The target was 4-oxalocrotonate tautomerase from Enterobacterales, and the binder was a nanobody directed at a largely helical site on its surface. All structures and binding effects described here were predicted by computation, and none was measured in a laboratory.

Target sequence: MPGVTLTLSGSKNERLTKECVLLATQITCDILKKNSFETMVIVKYIDREDWFIDGKNLVEWGKNSFRLEVTVVDETCSKDQKAAYQKAIYTAMDQVIENLHPQSNVHVIDCKAASYGYTGITQEYRYQHKDEFY

Starting nanobody sequence: EVQLVESGGGVVQPGGSLRLSCAASGFTVSKSILYWYRQAAGIERELIASILRDGNKAYVDSVKGRFTISRDNSENTMYLQMNSLRAEDTGLYYCAALVEDRRINLYIFYWGQGTLVTVSS

Computed backbone of the complex, before any changes:
């Protein structure tokens, strides 16, 4: 189950939110080979005045930015998939966010299967009991 | 060279149907993530539908149940079937693709030029 936290600069924008959620979900599923109905995306907005790069806020830069964090089960995504994910996410966000700061970033976080889950069941338990869930 | 060329736009009555085509060259549609966007006058572009390499599809709520994205791998073409059209569906419709260019080790987002859909009585 991939968990995505997407932080966008500026004021809440419903259309941007929907576009980014769709792109993030699709790219996560396509490149990291994850199931879309198991993909959670949480979107946050942070004022540009509170977002600093090199000690300057985004208003001073005249830029916008994003940060995307995705948590995946350890050992399920290769280095090549992660590298492709970095490129694909940045490229897609650059198309929908104007004046994107080049320090906008993506973190792919490997998490051990016993350390997270959903519905009260660990990913380790689901792996050991695959026949019970699909 | 990568190109996306839309066709099939036109004028249609409310409740009518149109089928948009997006002919692709320079890449294989089955190996890329494909999208439809639309843009009404004076408004930013809106992502409305997508199809993954495995065929999994997604839609925004405003078109779900009315529009269907599909592709024909033998024709290297993507489609958007639009049914039950409404006045608010009027706009320029763009196809787009996220394509890996291994020569420069980048993903590139390509756009078509757009095809106009007008829904009016």
């Amino acid at each position: 189950m991939p968990g995505v936290t997407l932080t966008l600069s500026g004021s809440k924008n419903e259309r941007l939110t929907k576009e980014c959620v769709l792109l993030a979900t699709q790219i996560t599923c396509d490149i990291l080979k994850k199931n879309s109905f198991e993909t959670m995306v949480i979107v946050k907005y942070i004022d540009r005045e509170d977002w600093f790069i090199d000690g300057k806020n985004l208003v001073e830069w005249g830029k916008n930015s994003f940060r995307l964090e995705v948590t995946v089960v350890d050992e399920t995504c290769s280095k090549d998939q992660k590298a492709a994910y970095q490129k694909a996410i940045y490229t897609a966000m650059d198309q929908v966010i104007e004046n994107l700061h080049p320090q906008s970033n993506v973190h792919v976080i490997d998490c051990k299967a016993a350390s997270y889950g959903y519905t009260g069941i660990t990913q380790e338990y689901r792996y050991q009991h695959k026949d019970e869930f699909y | 060279e990568v190109q996306l060329v839309e066709s099939g736009g036109g004028v249609v009555q409310p409740g009518g149907s149109l089928r948009l085509s997006c002919a692709a060259s320079g890449f294989t549609v089955s190996k890329s993530i494909l999208y439809w966007y639309r843009q009404a006058a004076g408004i930013e572009r809106e992502l409305i539908a997508s199809i993954l390499r495995d065929g999994n599809k997604a839609y925004v709520d405003s078109v779900k149940g009315r529009f269907t994205i599909s592709r024909d791998n033998s024709e290297n073409t993507m489609y958007l079937q639009m049914n039950s059209l409404r006045a608010e569906d009027t706009g320029l419709y763009y196809c787009a693709a996220l394509v890996e260019d291994r020569r420069i080790n980048l993903y590139i987002f390509y756009w078509g030029q757009g095809t106009l859909v007008t829904v009016s009585s």

Residues were numbered sequentially along each chain, without an antibody numbering scheme. One stretch of the target, including L22, L23, Q26, I27 and D30, faced mainly the nanobody's CDR1, CDR2 and framework. Another, including A84, K87, A88, T91 and Q95, faced mainly CDR3. The starting design served as the first incumbent, the best design so far.

## Variant 1: S50N+L52T+Y107L

With S50N+L52T+Y107L, predicted binding became far worse. In the incumbent, binder S50 and L52 met target Q26, while binder Y107 lay against target I31, A84, K87, A88 and T91. The variant could not be placed reliably. Losing the broad aromatic ring was a plausible cause, although inseparable from the CDR2 changes.

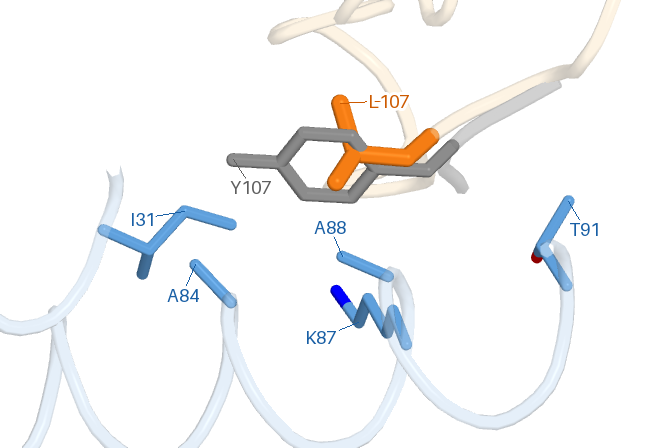
Y107L laid onto the earlier pose, with the old side chain gray, the new one orange, and target I31, A84, K87, A88 and T91 blue. Throughout, dashed lines are the polar contacts of just the one model drawn; only those that persist from model to model count as bonds in the text.

## Variant 2: I33V+L52I+N105S

As a result of I33V+L52I+N105S, predicted affinity decreased. Binder I33 had rested against target I27 and D30, binder L52 against target Q26, and binder N105 had hydrogen-bonded to target K87. No dependable pose emerged, but the shorter valine and serine may have fallen short of their partners.

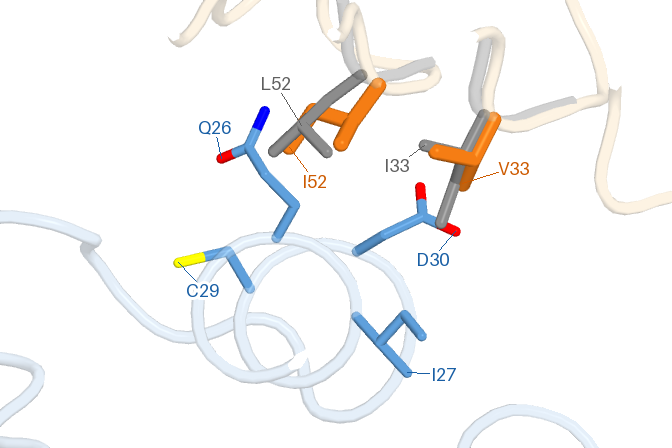
L52I and I33V beside target Q26, I27, C29 and D30.

## Variant 3: T28A+K57T+L106N

The binder was modified through T28A+K57T+L106N, and its computed affinity rose. Binder positions 28 and 57 made no lasting contact before or after. In CDR3, N106 packed against target K87, which leucine had only grazed, so a polar amide may have suited this lysine. Elsewhere, a backbone hydrogen bond formed between binder R53 and target D30, while that between binder E44 and target R15 disappeared. All three substitutions were carried forward, their separate contributions unknown.

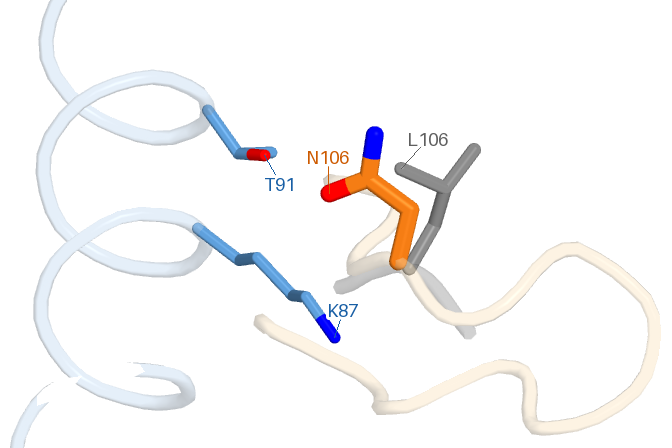
L106N beside target K87 and T91.

## Variant 4: I33K+N105Q+Y107I

The binder carrying I33K+N105Q+Y107I was predicted to fall far short of the incumbent. It put a charge where binder I33 had met the hydrophobic target I27, lengthened the amide bonded to target K87, and removed the ring covering target A88 and T91. Any of these could have hurt, and no trustworthy pose was available to inspect.

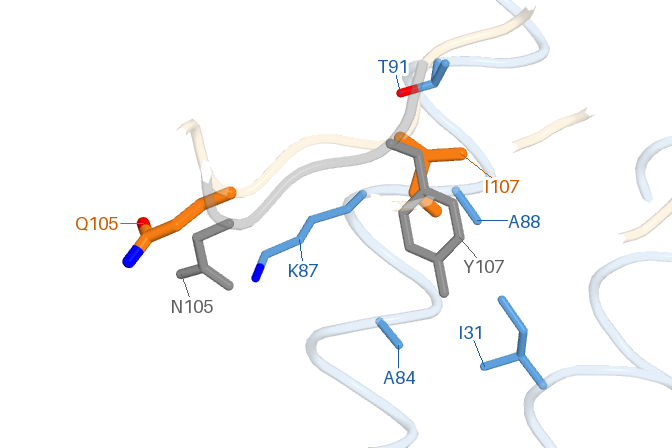
Y107I and N105Q laid onto the earlier pose, with target I31, A84, K87, A88 and T91.

## Variant 5: I108W+F109N

In the case of I108W+F109N, modelled binding worsened greatly. Binder I108 had only brushed target T91, whereas its CDR3 neighbour F109 had leaned on target Q95. The new arrangement was uncertain. Asparagine presumably offered less packing surface than the ring, and the bulky tryptophan may have disturbed the loop.

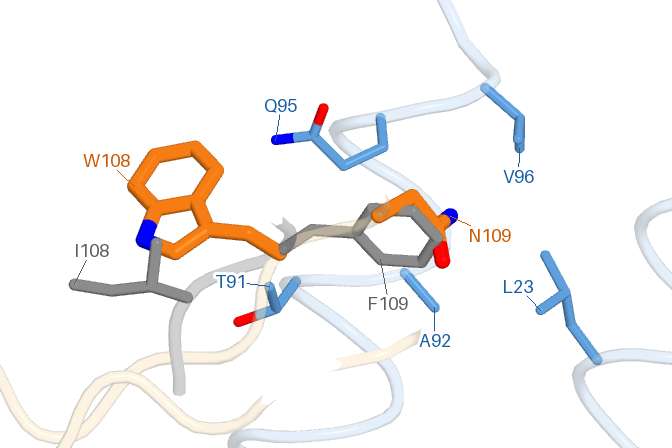
F109N and I108W beside target L23, T91, A92, Q95 and V96.

## Variant 6: I33M+N106R

Following I33M+N106R, expected affinity decreased. Binder M33 kept the contacts with target I27 and D30 and also reached I31. However, binder R106 only grazed target K87, perhaps because their like charges repelled, and binder R53 lost its hydrogen bond to the backbone of target D30.

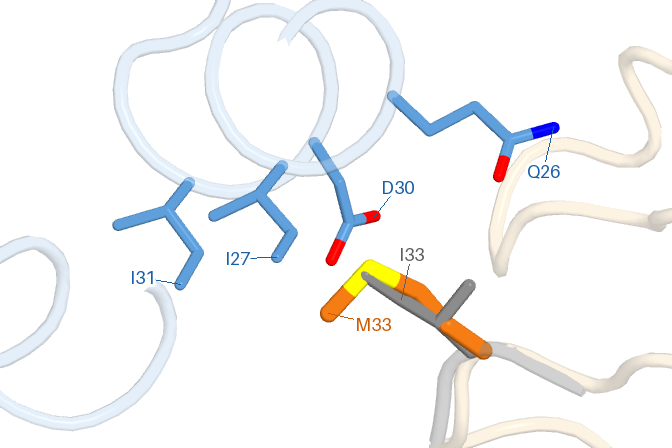
I33M beside target Q26, I27, D30 and I31.

## Variant 7: N105R+F109L

CDR3 was altered through N105R+F109L, and predicted affinity fell steeply. Binder N105 had hydrogen-bonded to target K87, where arginine would bring positive charges together, and leucine removed the flat ring lying against target Q95. Both explanations remained inferences, since the complex could not be modelled with confidence.

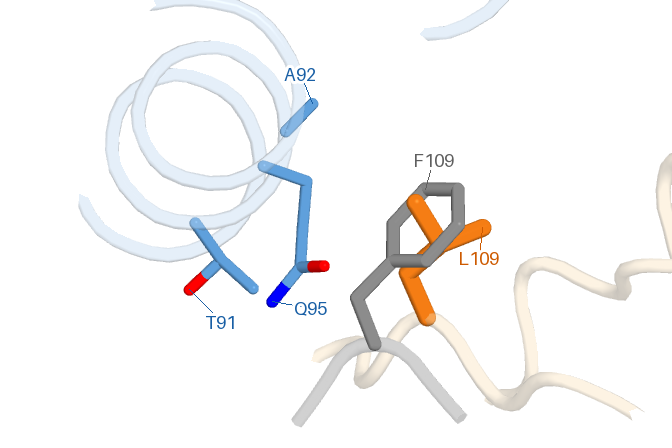
F109L beside target T91, A92 and Q95.

## Variant 8: R53T

The binder carrying R53T outperformed the incumbent in predicted binding. In CDR2, R53 had formed a salt bridge with target D30 but also sat near the positive target K33. Threonine gave up the salt bridge while still packing against and hydrogen-bonding to D30. A small neutral hydroxyl probably satisfied the aspartate without repelling the lysine. Although binder L52 and L98 lost contact with target D30 and A88, respectively, this variant became the incumbent.

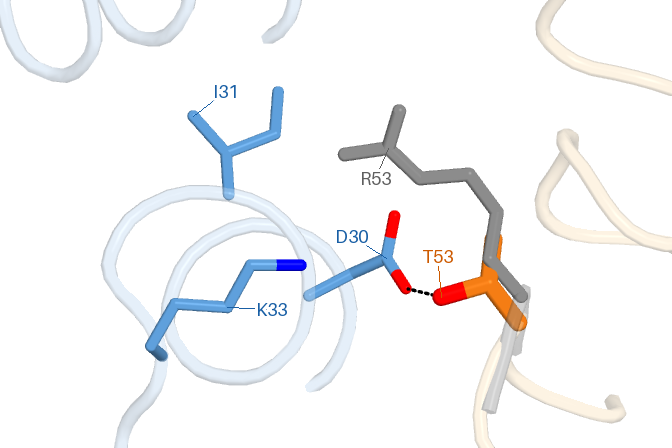
R53T beside target D30, I31 and K33.

## Variant 9: K31A

As for K31A, computed binding stayed about where it was. Neither lysine nor alanine at this CDR1 position engaged the target steadily, which probably explained the indifference. Binder L52 regained its contact with target D30, but the substitution was not kept.

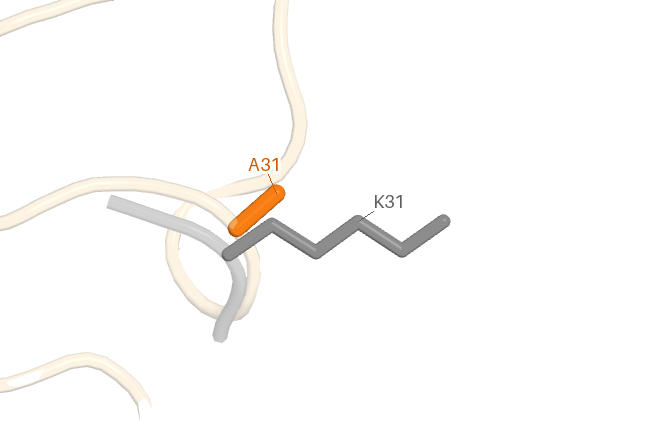
K31A, with no target residue near enough to be drawn.

## Variant 10: S50R+L52H

As a result of S50R+L52H, predicted affinity decreased sharply. Binder S50 had lightly touched target Q26, and binder L52 had packed against it. No reliable pose was found, but a long charged arginine and a polar ring may have fitted poorly where CDR2 approached the helix.

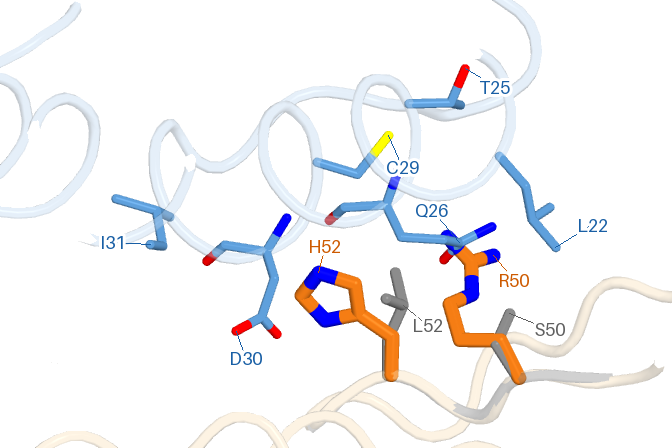
S50R and L52H laid onto the earlier pose, with target L22, T25, Q26, C29, D30 and I31.

## Variant 11: L98D+Y107I+F109L

The binder was changed through L98D+Y107I+F109L, and its modelled affinity fell far below the incumbent's. Binder L98 had packed against target I27 and T91, a setting where burying aspartate would probably be costly. The rings facing target A84, K87, A88, T91 and Q95 were removed too, and the new contacts could not be determined.

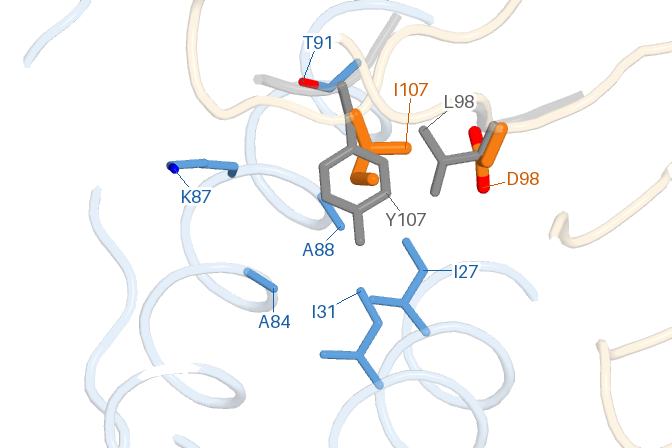
Y107I and L98D laid onto the earlier pose, with target I27, I31, A84, K87, A88 and T91.

## Variant 12: S50G+T53Y

The design bearing S50G+T53Y was predicted to bind far less well than the incumbent, and its placement was unresolved. Tyrosine may have been too large to reproduce the hydrogen bonding of binder T53 to target D30. Glycine removed the side chain near target Q26 and may also have loosened CDR2.

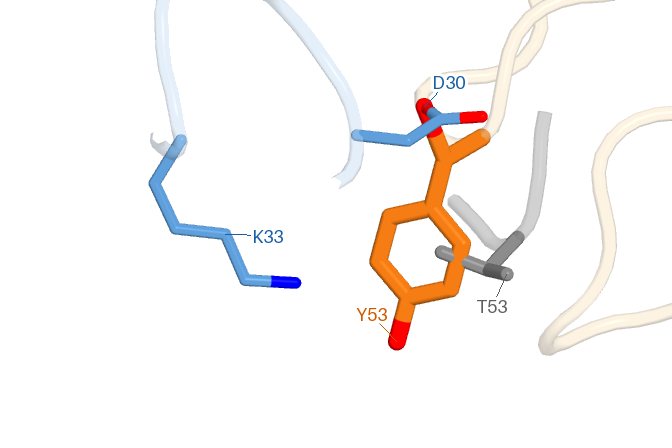
T53Y beside target D30 and K33.

## Variant 13: I33V+N106W

When it came to I33V+N106W, predicted binding was far worse. Binder I33 had spanned target Q26, I27 and D30, but valine retained only D30. Binder W106 packed against target K87, which asparagine had only skimmed in this incumbent, and binder L98 regained target A88. The lost CDR1 packing may have outweighed these gains, although a penalty from tryptophan could not be excluded.

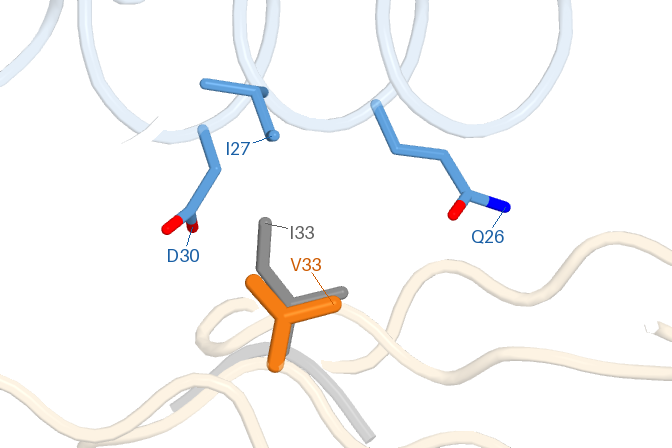
I33V beside target Q26, I27 and D30.

## Variant 14: I33N+Y35V+A58T

After I33N+Y35V+A58T, computed affinity decreased greatly. Binder N33 exchanged isoleucine's packing for a backbone hydrogen bond to target Q26. Binder V35 lost tyrosine's hold on target L23 and merely brushed L22, while binder T58 lost alanine's faint contact with target L22 and Q26.

The changes spread, as binder L47 left target L23, binder T53 lost its backbone hydrogen bond to target D30, and binder W111 lost its bond to target Q95. A new salt bridge from binder R45 to target E19 apparently did not compensate.

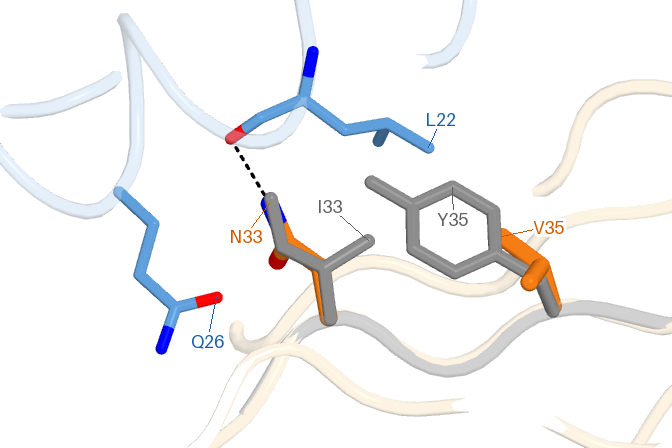
I33N and Y35V beside target L22 and Q26, with the old binder laid onto the new pose.

## Variant 15: Y35V+L98H+F109Y

The nanobody was modified through Y35V+L98H+F109Y, and its expected affinity fell sharply. Binder Y35 had covered target L23, binder L98 target I27 and T91, and binder F109 target Q95. Shrinking the first side chain and making the others more polar may have weakened this packing, but no credible pose showed how.

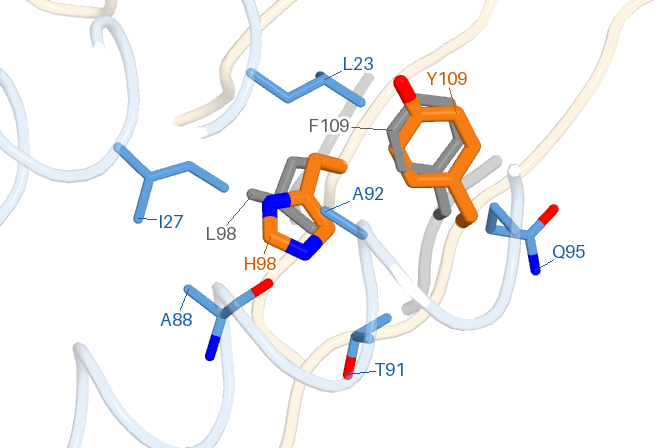
L98H and F109Y beside target L23, I27, A88, T91, A92 and Q95.

## Variant 16: N56S+I108V

The binder carrying N56S+I108V surpassed the incumbent in predicted binding, and both substitutions were kept. Binder position 56 still made no steady contact, and V108 grazed target T91 as isoleucine had, so their own contacts did not explain the gain. Binder L52 and L98 regained target D30 and A88, respectively, suggesting that the loops settled slightly differently.

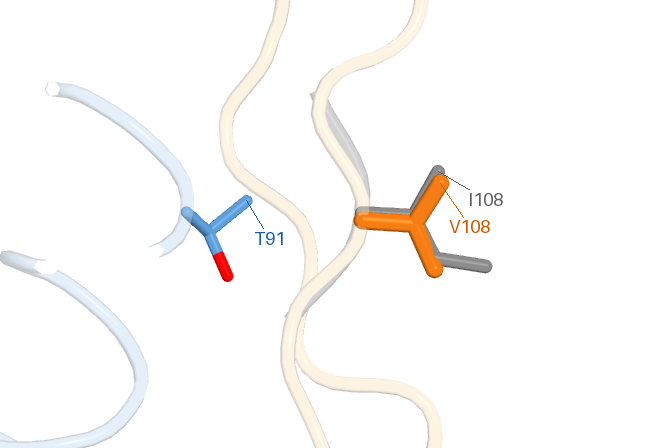
I108V beside target T91.

## The resulting design

Variant 16 was the best overall, carrying T28A+R53T+N56S+K57T+L106N+I108V. It was predicted to bind far better than the starting design, with moderate confidence in its interface.

Final nanobody sequence: EVQLVESGGGVVQPGGSLRLSCAASGFAVSKSILYWYRQAAGIERELIASILTDGSTAYVDSVKGRFTISRDNSENTMYLQMNSLRAEDTGLYYCAALVEDRRINNYVFYWGQGTLVTVSS

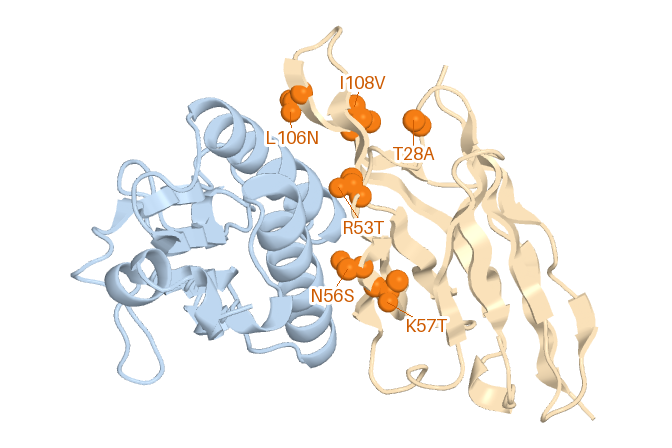
The final complex, with the target pale blue, the binder pale orange, and side chains differing from the start as orange spheres.

The predictions favored hydrophobic and aromatic side chains across the target's helices: binder I33 and L98 on target I27, binder Y35 and L47 on target L23, binder Y107 over target A84, K87, A88 and T91, and binder F109 on target Q95. Framework Y37 and W111, never varied, hydrogen-bonded to target E19 and Q95, respectively.

Beside target D30 and K87, the predictions favored compact, neutral polar residues, namely binder T53, supported by L52, at the aspartate, and binder N105 and N106 at the lysine. They disfavored designs that put positive charge near target K33 or K87, shortened or added polarity to the packing residues, removed the CDR3 rings, or added bulk at binder positions 50 and 53. Among these preferences, only threonine over arginine at position 53 was isolated, and the rest were inferred from combined substitutions.